The starting design was an 83-residue helical minibinder against a phytanoyl-CoA dioxygenase from Alphaproteobacteria. All structures and effects on binding were computed, and none was measured.

Target sequence: MTTSHVIDVRENGYAVIRGFLNADEVAELRRESEKVYAEGLRHHATYRDRNLYFEVIEDAGSGQRAVPQAHWFSWINPVFERYRRSQKIFEALAPLLGPDIKQVANQLHWKAPGGKYTYYRMHQDVRFRARPDLFSNLDRYSLNLGLALNRQDASNGALKVVPGHHRRGYLGLSEDGAIMTGALEQGAELKAVGIDPSEVVQLEMEPGDLAIWTLYTIHGSGPNTSDEPRILLIDNYVRAEDSPDRGEWAFRDGRSIPLGPEPEICKYEQLRERPGPFYEEESWTEEAAAQRAPATTG

Starting binder sequence: MEELFRKLDEKYEKVVARIRRIAAAAGDDNGEYFEARLSIARKNFSEIRDIISRDPDVDSYLVSFLAHAVARELLSAVLRRLR

Computed backbone of the complex, before any changes:
């Protein structure tokens, strides 16, 4: 593996490593992703067991369920667990993060086919790390890795990036709403922060290609108008010293570190007291009722 | 189409109720923050409702996905505030 991606990440805020996995390697992960999806479908609603998470939605029309995301399935799937701490991952990350690396996110995304209005607005992921008490140096020492499990292009909502603006800090993009709602024109949001929409690059990727981008890299995606799901494995890694109380070890002093039997650090403090398993919507109702009576509302 | 509006409105009311319960637990120092979250909830669900109104061929899965995505993002943000 060359180090050309190091220069690209530093200068452009992103890189693509073509053929990061060979055909057999990506086919194995693709088959394992189907098992993760099937495990998610066993749940009637969004499910959590500590950091393990299956997003489960019910189609209001058909009543059928889908799994748009799963988090921390490496905890129950040995193939993904070995992948997260593989030599290929270390070789990609160590020139950027050094030998002591934690993983903060482990996510599979299935963007459903036939979408016309669903897209991710342009945003910077640092928006979701508004915890300076937990994380430091996120502009340099936190990286997202996106592995394509199938071909990705404009027809199925492949990742879009805006090169070079990652050095401007947090720009407040999409703060007026959820990043998955009806912001109709990504161009207007970009123009509001002085960015010409023609600067957007859509990342076309073959199965086994790896995208790398920083937490400050402006990115989004369009809808999936094809007839198959777009499947993207997104993992976030940090230099360990910059995330002392969050994430799981992947490499320590350059050595691959397996996940333990339980997560070392919970995503939310509330999970320490009520780690699960539970169904999230049900748990929030029970938690609110059990801990505090509603105040008098005016 | 009427069923989609009903399910969307039902989800909206659940999200608003949960934000209000979390706000009650969080105390006075967070009032402006939670009012802003309620305003965003109303805006986002109104946008989804407009999609249903303007596109008779809208895929019910997409409506359900958008409603769920809004709920997830807003409630996750308010839960992070509870520290």
């Amino acid at each position: 593996m060359t180090t050309s991606h190091v220069i690209d990440v530093r200068e452009n805020g992103y890189a693509v490593i073509r053929g990061f996995l060979n055909a057999d390697e990506v086919a194995e992960l693709r088959r394992e992703s189907e098992k993760v999806y099937a495990e998610g479908l066993r749940h009637h609603a969004t499910y959590r067991d500590r950091n393990l998470y299956f997003e489960v939605i019910e189609d209001a029309g058909s009543g059928q369920r889908a799994v748009p995301q799963a988090h921390w399935f490496s905890w129950i799937n040995p193939v993904f667990e070995r992948y997260r701490r593989s030599q290929k991952i270390f070789e990609a990350l160590a020139p950027l993060l050094g030998p002591d690396i934690k993983q903060v996110a482990n996510q599979l995304h299935w963007k459903a086919p036939g979408g016309k209005y669903t897209y991710y607005r342009m945003h910077q992921d640092v928006r979701f790390r508004a915890r300076p008490d937990l994380f430091s140096n996120l502009d340099r020492y936190s990286l997202n890795l996106g592995l394509a499990l199938n071909r990705q292009d404009a027809s199925n909502g492949a990742l879009k990036v805006v090169p070079g603006h990652h050095r401007r800090g947090y720009l407040g993009l999409s703060e007026d709403g959820a990043i998955m709602t009806g912001a109709l024109e990504q161009g207007a949001e970009l123009k509001a922060v002085g960015i010409d929409p023609s600067e957007v690059v859509q990342l076309e990727m073959e199965p086994g290609d790896l995208a790398i981008w920083t937490l400050y890299t402006i990115h989004g995606s369009g809808p999936n108008t094809s007839d198959e799901p777009r499947i993207l494995l997104i993992d976030n890694y940090v230099r360990a010293e910059d995330s002392p109380d969050r994430g799981e070890w992947a490499f320590r002093d350059g050595r691959s570190i397996p996940l333990g039997p339980e997560p070392e650090i919970c995503k939310y403090e509330q999970l320490r007291e009520r780690p699960g398993p539970f169904y999230e919507e049900e748990s929030w109702t029970e938690e609110a009722a059990a801990q505090r009576a509603p105040a008098t509302t005016g | 189409m009427e069923e989609l509006f009903r399910k969307l409105d039902e989800k909206y009311e659940k999200v608003v109720a949960r934000i209000r319960r979390i706000a009650a637990a969080a105390g006075d120092d967070n009032g402006e923050y939670f009012e802003a979250r309620l305003s965003i909830a109303r805006k986002n669900f109104s946008e989804i409702r407009d999609i249903i109104s303007r596109d008779p061929d809208v895929d019910s899965y997409l409506v359900s996905f958008l409603a769920h995505a809004v709920a997830r993002e807003l409630l996750s943000a308010v839960l992070r505030r509870l520290r």

Binder helix 3 formed most of the interface. Its Tyr61, Phe65 and Ala69 covered a surface that included target Ile57 and Met180, while its Arg72 and Glu73 formed salt bridges with target Glu55 and Arg127, respectively. Helix 2 lay against the target loops bearing Tyr117 and Asp176, and helix 1 touched more lightly. Each variant was made from the incumbent, the best design at that point.

## Variant 1: positions 18 and 79

Changing binder arginine 18 to tryptophan and leucine 79 to phenylalanine left the ranking about the same. Position 18, in helix 1, only grazed the target with either side chain. In helix 3, Leu79 had rested on target Trp284, whereas Phe79 met Gln270, apparently an even trade.

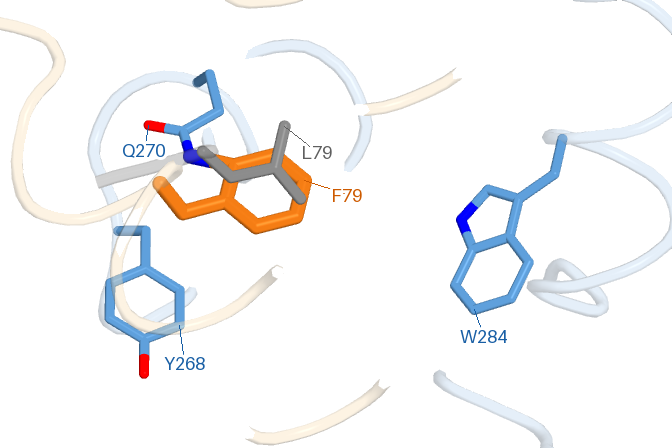
Leucine 79 to phenylalanine, with the old side chain gray, the new one orange, and target Tyr268, Gln270 and Trp284 blue. In every panel, a dashed line is a polar contact in that particular model; the text follows the consensus of the predictions, so the two can differ.

## Variant 2: positions 73 and 82

Substituting binder glutamate 73 to arginine and leucine 82 to phenylalanine was predicted to impair binding. Glu73 had paired with target Arg127 and hydrogen-bonded to the Ile179 backbone, while binder Leu82 was peripheral. The variant could not be placed reliably, but repulsion between two arginines was a plausible cause.

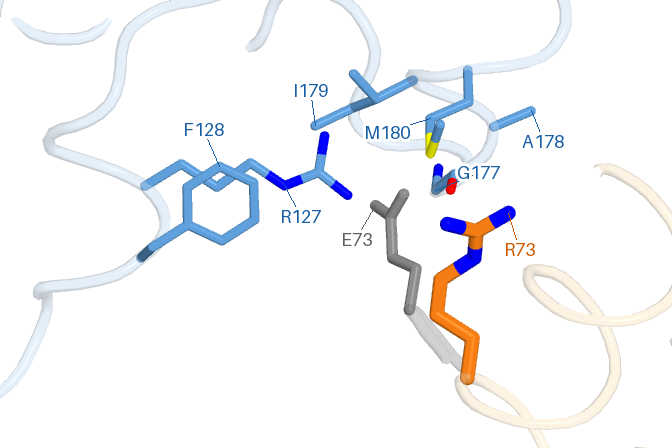
Glutamate 73 to arginine, beside target Arg127, Ala178 and Ile179.

## Variant 3: positions 47 and 66

With glutamate 47 changed to arginine and leucine 66 to tryptophan, the binder ranked far lower. Both original residues, in helices 2 and 3 respectively, had made only glancing contact near target Thr181. No dependable pose emerged. Larger side chains may have crowded the interface, but the contacts did not establish this.

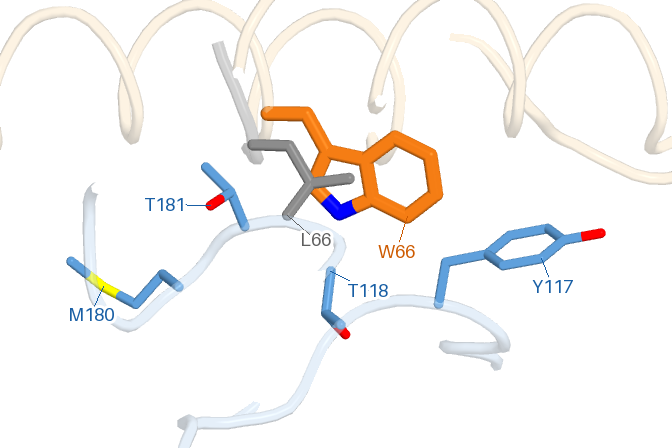
Leucine 66 to tryptophan, overlaid on the earlier pose near target Thr118, Met180 and Thr181.

## Variant 4: positions 18 and 43

The binder substitutions arginine 18 to glutamate and lysine 43 to methionine were expected neither to help nor to hurt. Position 18 stayed marginal, and Met43 in helix 2 gave up the lysine's salt bridge to target Asp176. That bridge therefore appeared dispensable.

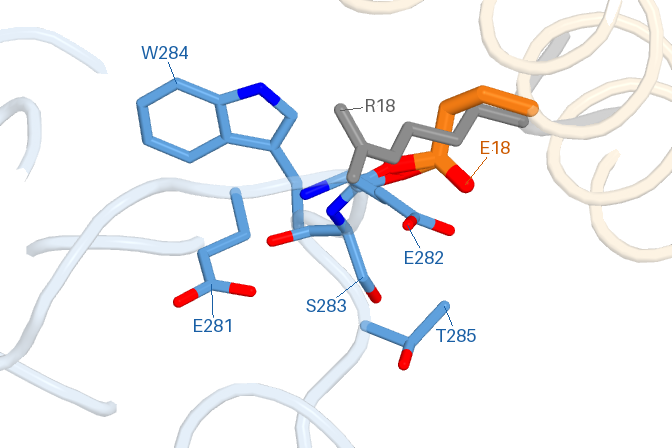
Arginine 18 to glutamate, near target Glu281, Trp284 and Thr285.

## Variant 5: positions 61 and 62

Changing tyrosine 61 to glutamine and leucine 62 to isoleucine made the binder far less likely to bind, by the model. Near the start of helix 3, Tyr61 had nestled against target Ile57, Asp59, Ala66 and Ala112, and Leu62 against target Gly115 and Thr118. The variant's placement was uncertain. Loss of the aromatic ring was a likely cause, although isoleucine's different branching could have contributed.

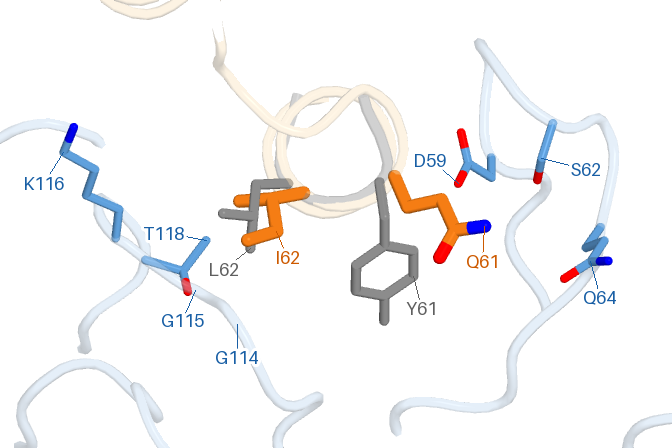
Tyrosine 61 to glutamine and leucine 62 to isoleucine, overlaid on the earlier pose with target Asp59, Gly115 and Thr118.

## Variant 6: positions 18 and 64

A binder carrying arginine 18 to threonine and serine 64 to valine ranked lower. Thr18 remained at the fringe. In helix 3, valine lacked the hydroxyl with which Ser64 had bonded to the backbone of target Glu58 and Ala60. That loss may have mattered, though neither substitution was tested alone. Elsewhere, binder Glu47 gained a hydrogen bond to the target Gly182 backbone.

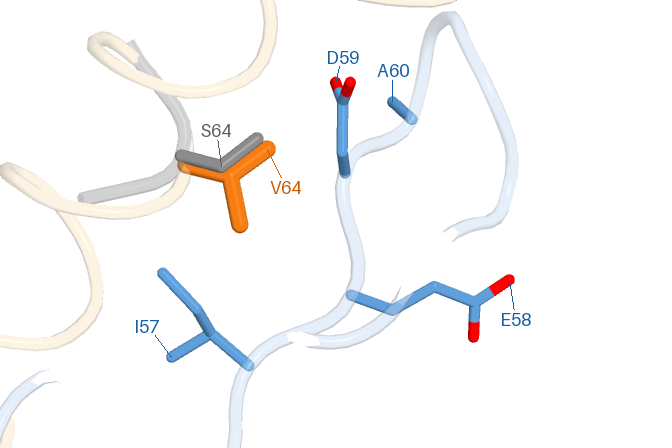
Serine 64 to valine, beside target Ile57, Glu58 and Ala60.

## Variant 7: positions 64 and 80

Predicted binding was essentially unchanged by converting binder serine 64 to isoleucine and arginine 80 to glycine. Ile64 also forfeited the serine's hydrogen bonds, so their loss alone did not explain the valine result. Gly80 lost the packing against target Tyr268, and binder Ser60 lost its bond to target Gly61, while binder Glu47 again reached target Gly182. Why this combination was tolerated remained unclear.

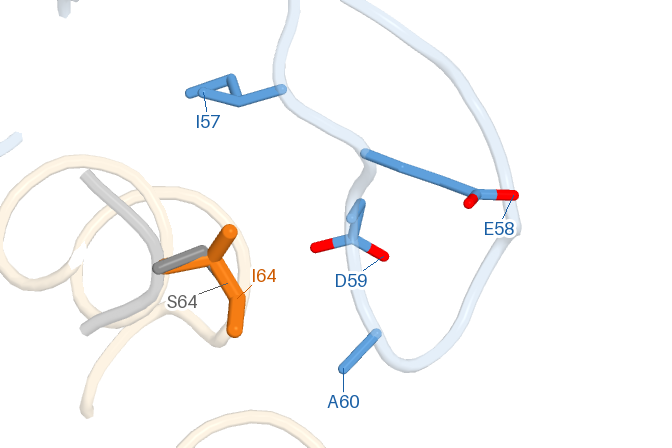
Serine 64 to isoleucine, beside target Ile57, Glu58 and Ala60.

## Variant 8: positions 40 and 51

Changing binder isoleucine 40 to serine and isoleucine 51 to glycine was expected to hurt greatly. Ile40 had leaned on target Asp176 and Gly177, and Ile51 on target Tyr117. The model found no convincing pose. Removing both nonpolar supports probably loosened helix 2 from the target, and glycine may also have destabilized the helix.

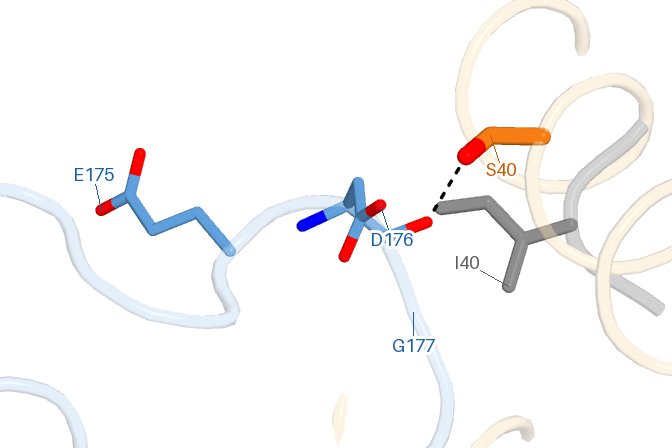
Isoleucine 40 to serine, next to target Glu175, Asp176 and Gly177.

## Variant 9: positions 43 and 68

The binder ranked far lower with lysine 43 changed to histidine and histidine 68 to tryptophan. His68, midway along helix 3, had hydrogen-bonded to target Glu55 and lain against Ile57. Because the Lys43 salt bridge had seemed dispensable, suspicion fell on the bulky Trp68, though there was no reliable pose to confirm it.

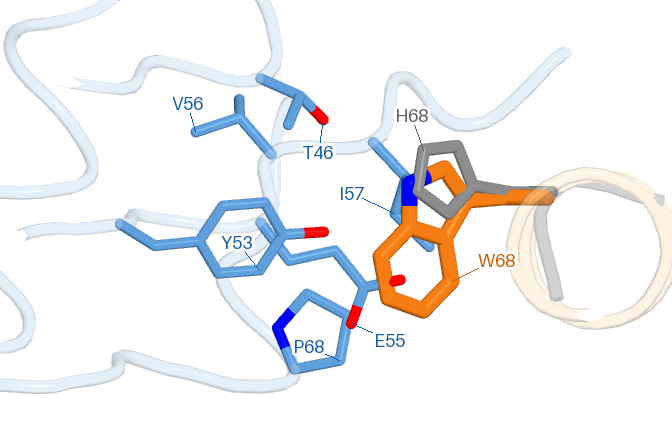
Histidine 68 to tryptophan, overlaid on the earlier pose near target Tyr53, Glu55 and Ile57.

## Variant 10: positions 61 and 62

Changing binder tyrosine 61 to phenylalanine and leucine 62 to glutamate was predicted to improve binding greatly, and this variant replaced the starting design as incumbent. Phe61 kept the tyrosine's packing partners, and its backbone hydrogen-bonded to target Asp59. Where leucine had only packed, Glu62 bonded to the backbone of target Lys116, Tyr117 and Thr118 and to the Thr118 side chain. A carboxylate suits a loop offering amide and hydroxyl donors, which probably explained much of the gain, although the substitutions were not separated.

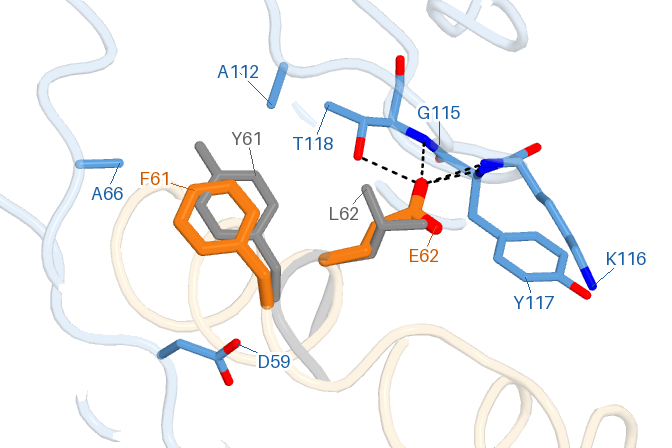
Tyrosine 61 to phenylalanine and leucine 62 to glutamate, with target Asp59, Lys116, Tyr117 and Thr118.

## Variant 11: positions 59 and 62

Substituting binder aspartate 59 to methionine and glutamate 62 to glutamine gave a design that ranked lower than the new incumbent. Met59, in the loop before helix 3, removed a negative charge close to the target's own Asp59. Gln62 still touched target Gly115 and Tyr117 but lost the glutamate's hydrogen bonds, and binder Leu66 no longer rested on target Thr118. This suggested that the target loop preferred a carboxylate to a neutral amide.

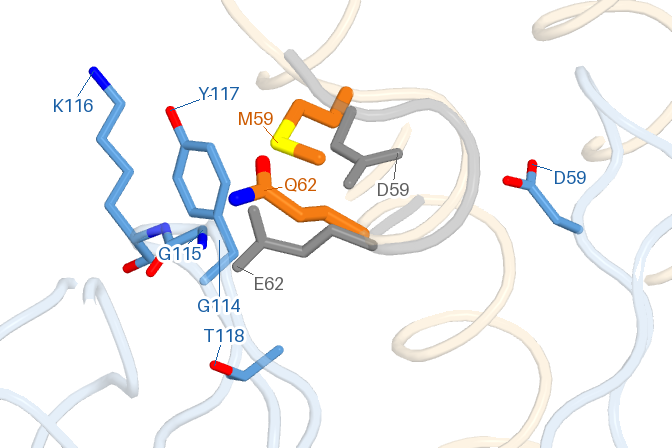
Aspartate 59 to methionine and glutamate 62 to glutamine, with target Asp59 and Gly114 through Thr118.

## Variant 12: positions 58 and 83

Changing binder valine 58 to tyrosine and arginine 83 to glutamate scarcely altered the ranking, and the incumbent stayed. At the binder's C terminus, Glu83 turned a like-charge encounter with target Arg131 into a salt bridge. Tyr58, however, lost the valine's packing on target Tyr117. The effects may have cancelled, or both may have been small.

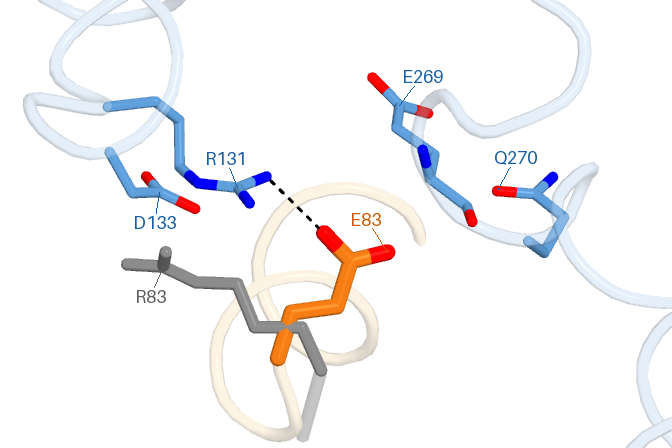
Arginine 83 to glutamate, near target Arg131, Asp133 and Glu269.

## Variant 13: positions 76 and 78

With serine 76 changed to aspartate and valine 78 to isoleucine, the binder ranked higher and became the incumbent. In helix 3, Asp76 preserved the serine's hydrogen bond and packing with target Tyr268 and added a salt bridge to target Lys267. Position 78 had no consistent target contact before or after. The new charge pair was thus the likelier cause, though an effect of Ile78 within the binder remained possible.

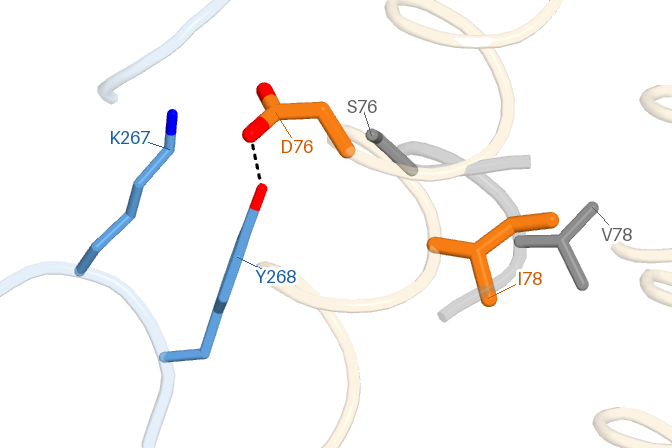
Serine 76 to aspartate and valine 78 to isoleucine, with target Lys267 and Tyr268.

## Variant 14: positions 22 and 62

The binder substitutions isoleucine 22 to glutamate and glutamate 62 to aspartate were predicted to impair binding severely. Ile22, in helix 1, had only brushed target Thr285, and neither new residue held a target contact. The binder shifted, losing packing against target Ile57, Gly177 and Thr181. Aspartate, one methylene shorter, may have been unable to reach the loop that Glu62 engaged, while a charge at position 22 may have disturbed the binder's fold.

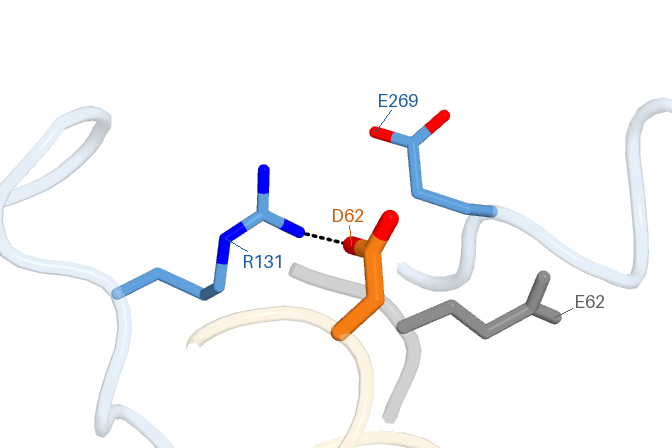
Glutamate 62 to aspartate, with the earlier binder overlaid on the variant's pose and target Arg131 and Glu269 drawn.

## The resulting design

Variant 13 was the best overall and ranked far higher than the start. It carried tyrosine 61 to phenylalanine, leucine 62 to glutamate, serine 76 to aspartate and valine 78 to isoleucine.

Final binder sequence: MEELFRKLDEKYEKVVARIRRIAAAAGDDNGEYFEARLSIARKNFSEIRDIISRDPDVDSFEVSFLAHAVARELLDAILRRLR

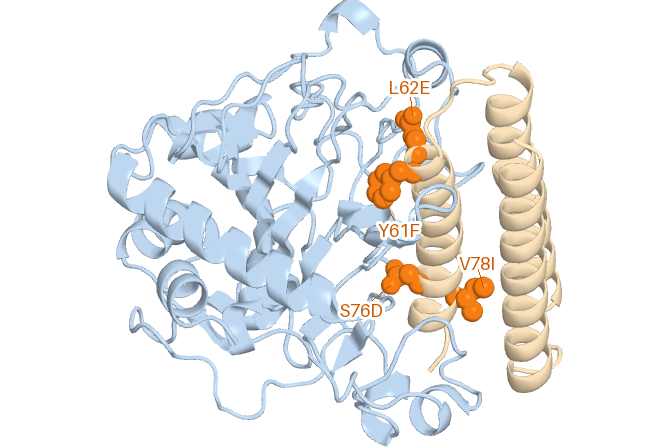
The final complex, with the target pale blue, the binder pale orange and the substituted side chains as orange spheres.

As far as paired substitutions could show, the predictions favored an interface carried by binder helix 3. It had an aromatic ring at position 61 against target Ile57 and Ala66, glutamate at 62 to reach the target's Lys116 to Thr118 backbone, and acidic residues at 73 and 76 facing target Arg127 and Lys267. They also favored keeping binder His68 beside target Glu55, and nonpolar side chains at 40 and 51 in helix 2. Binder positions 18, 43, 58, 79, 80 and 83 tolerated at least some change. The predictions argued against glutamine at 61, a shorter or neutral replacement for Glu62, a positive charge at 73, tryptophan at 66 or 68, and stripping the isoleucines that supported helix 2.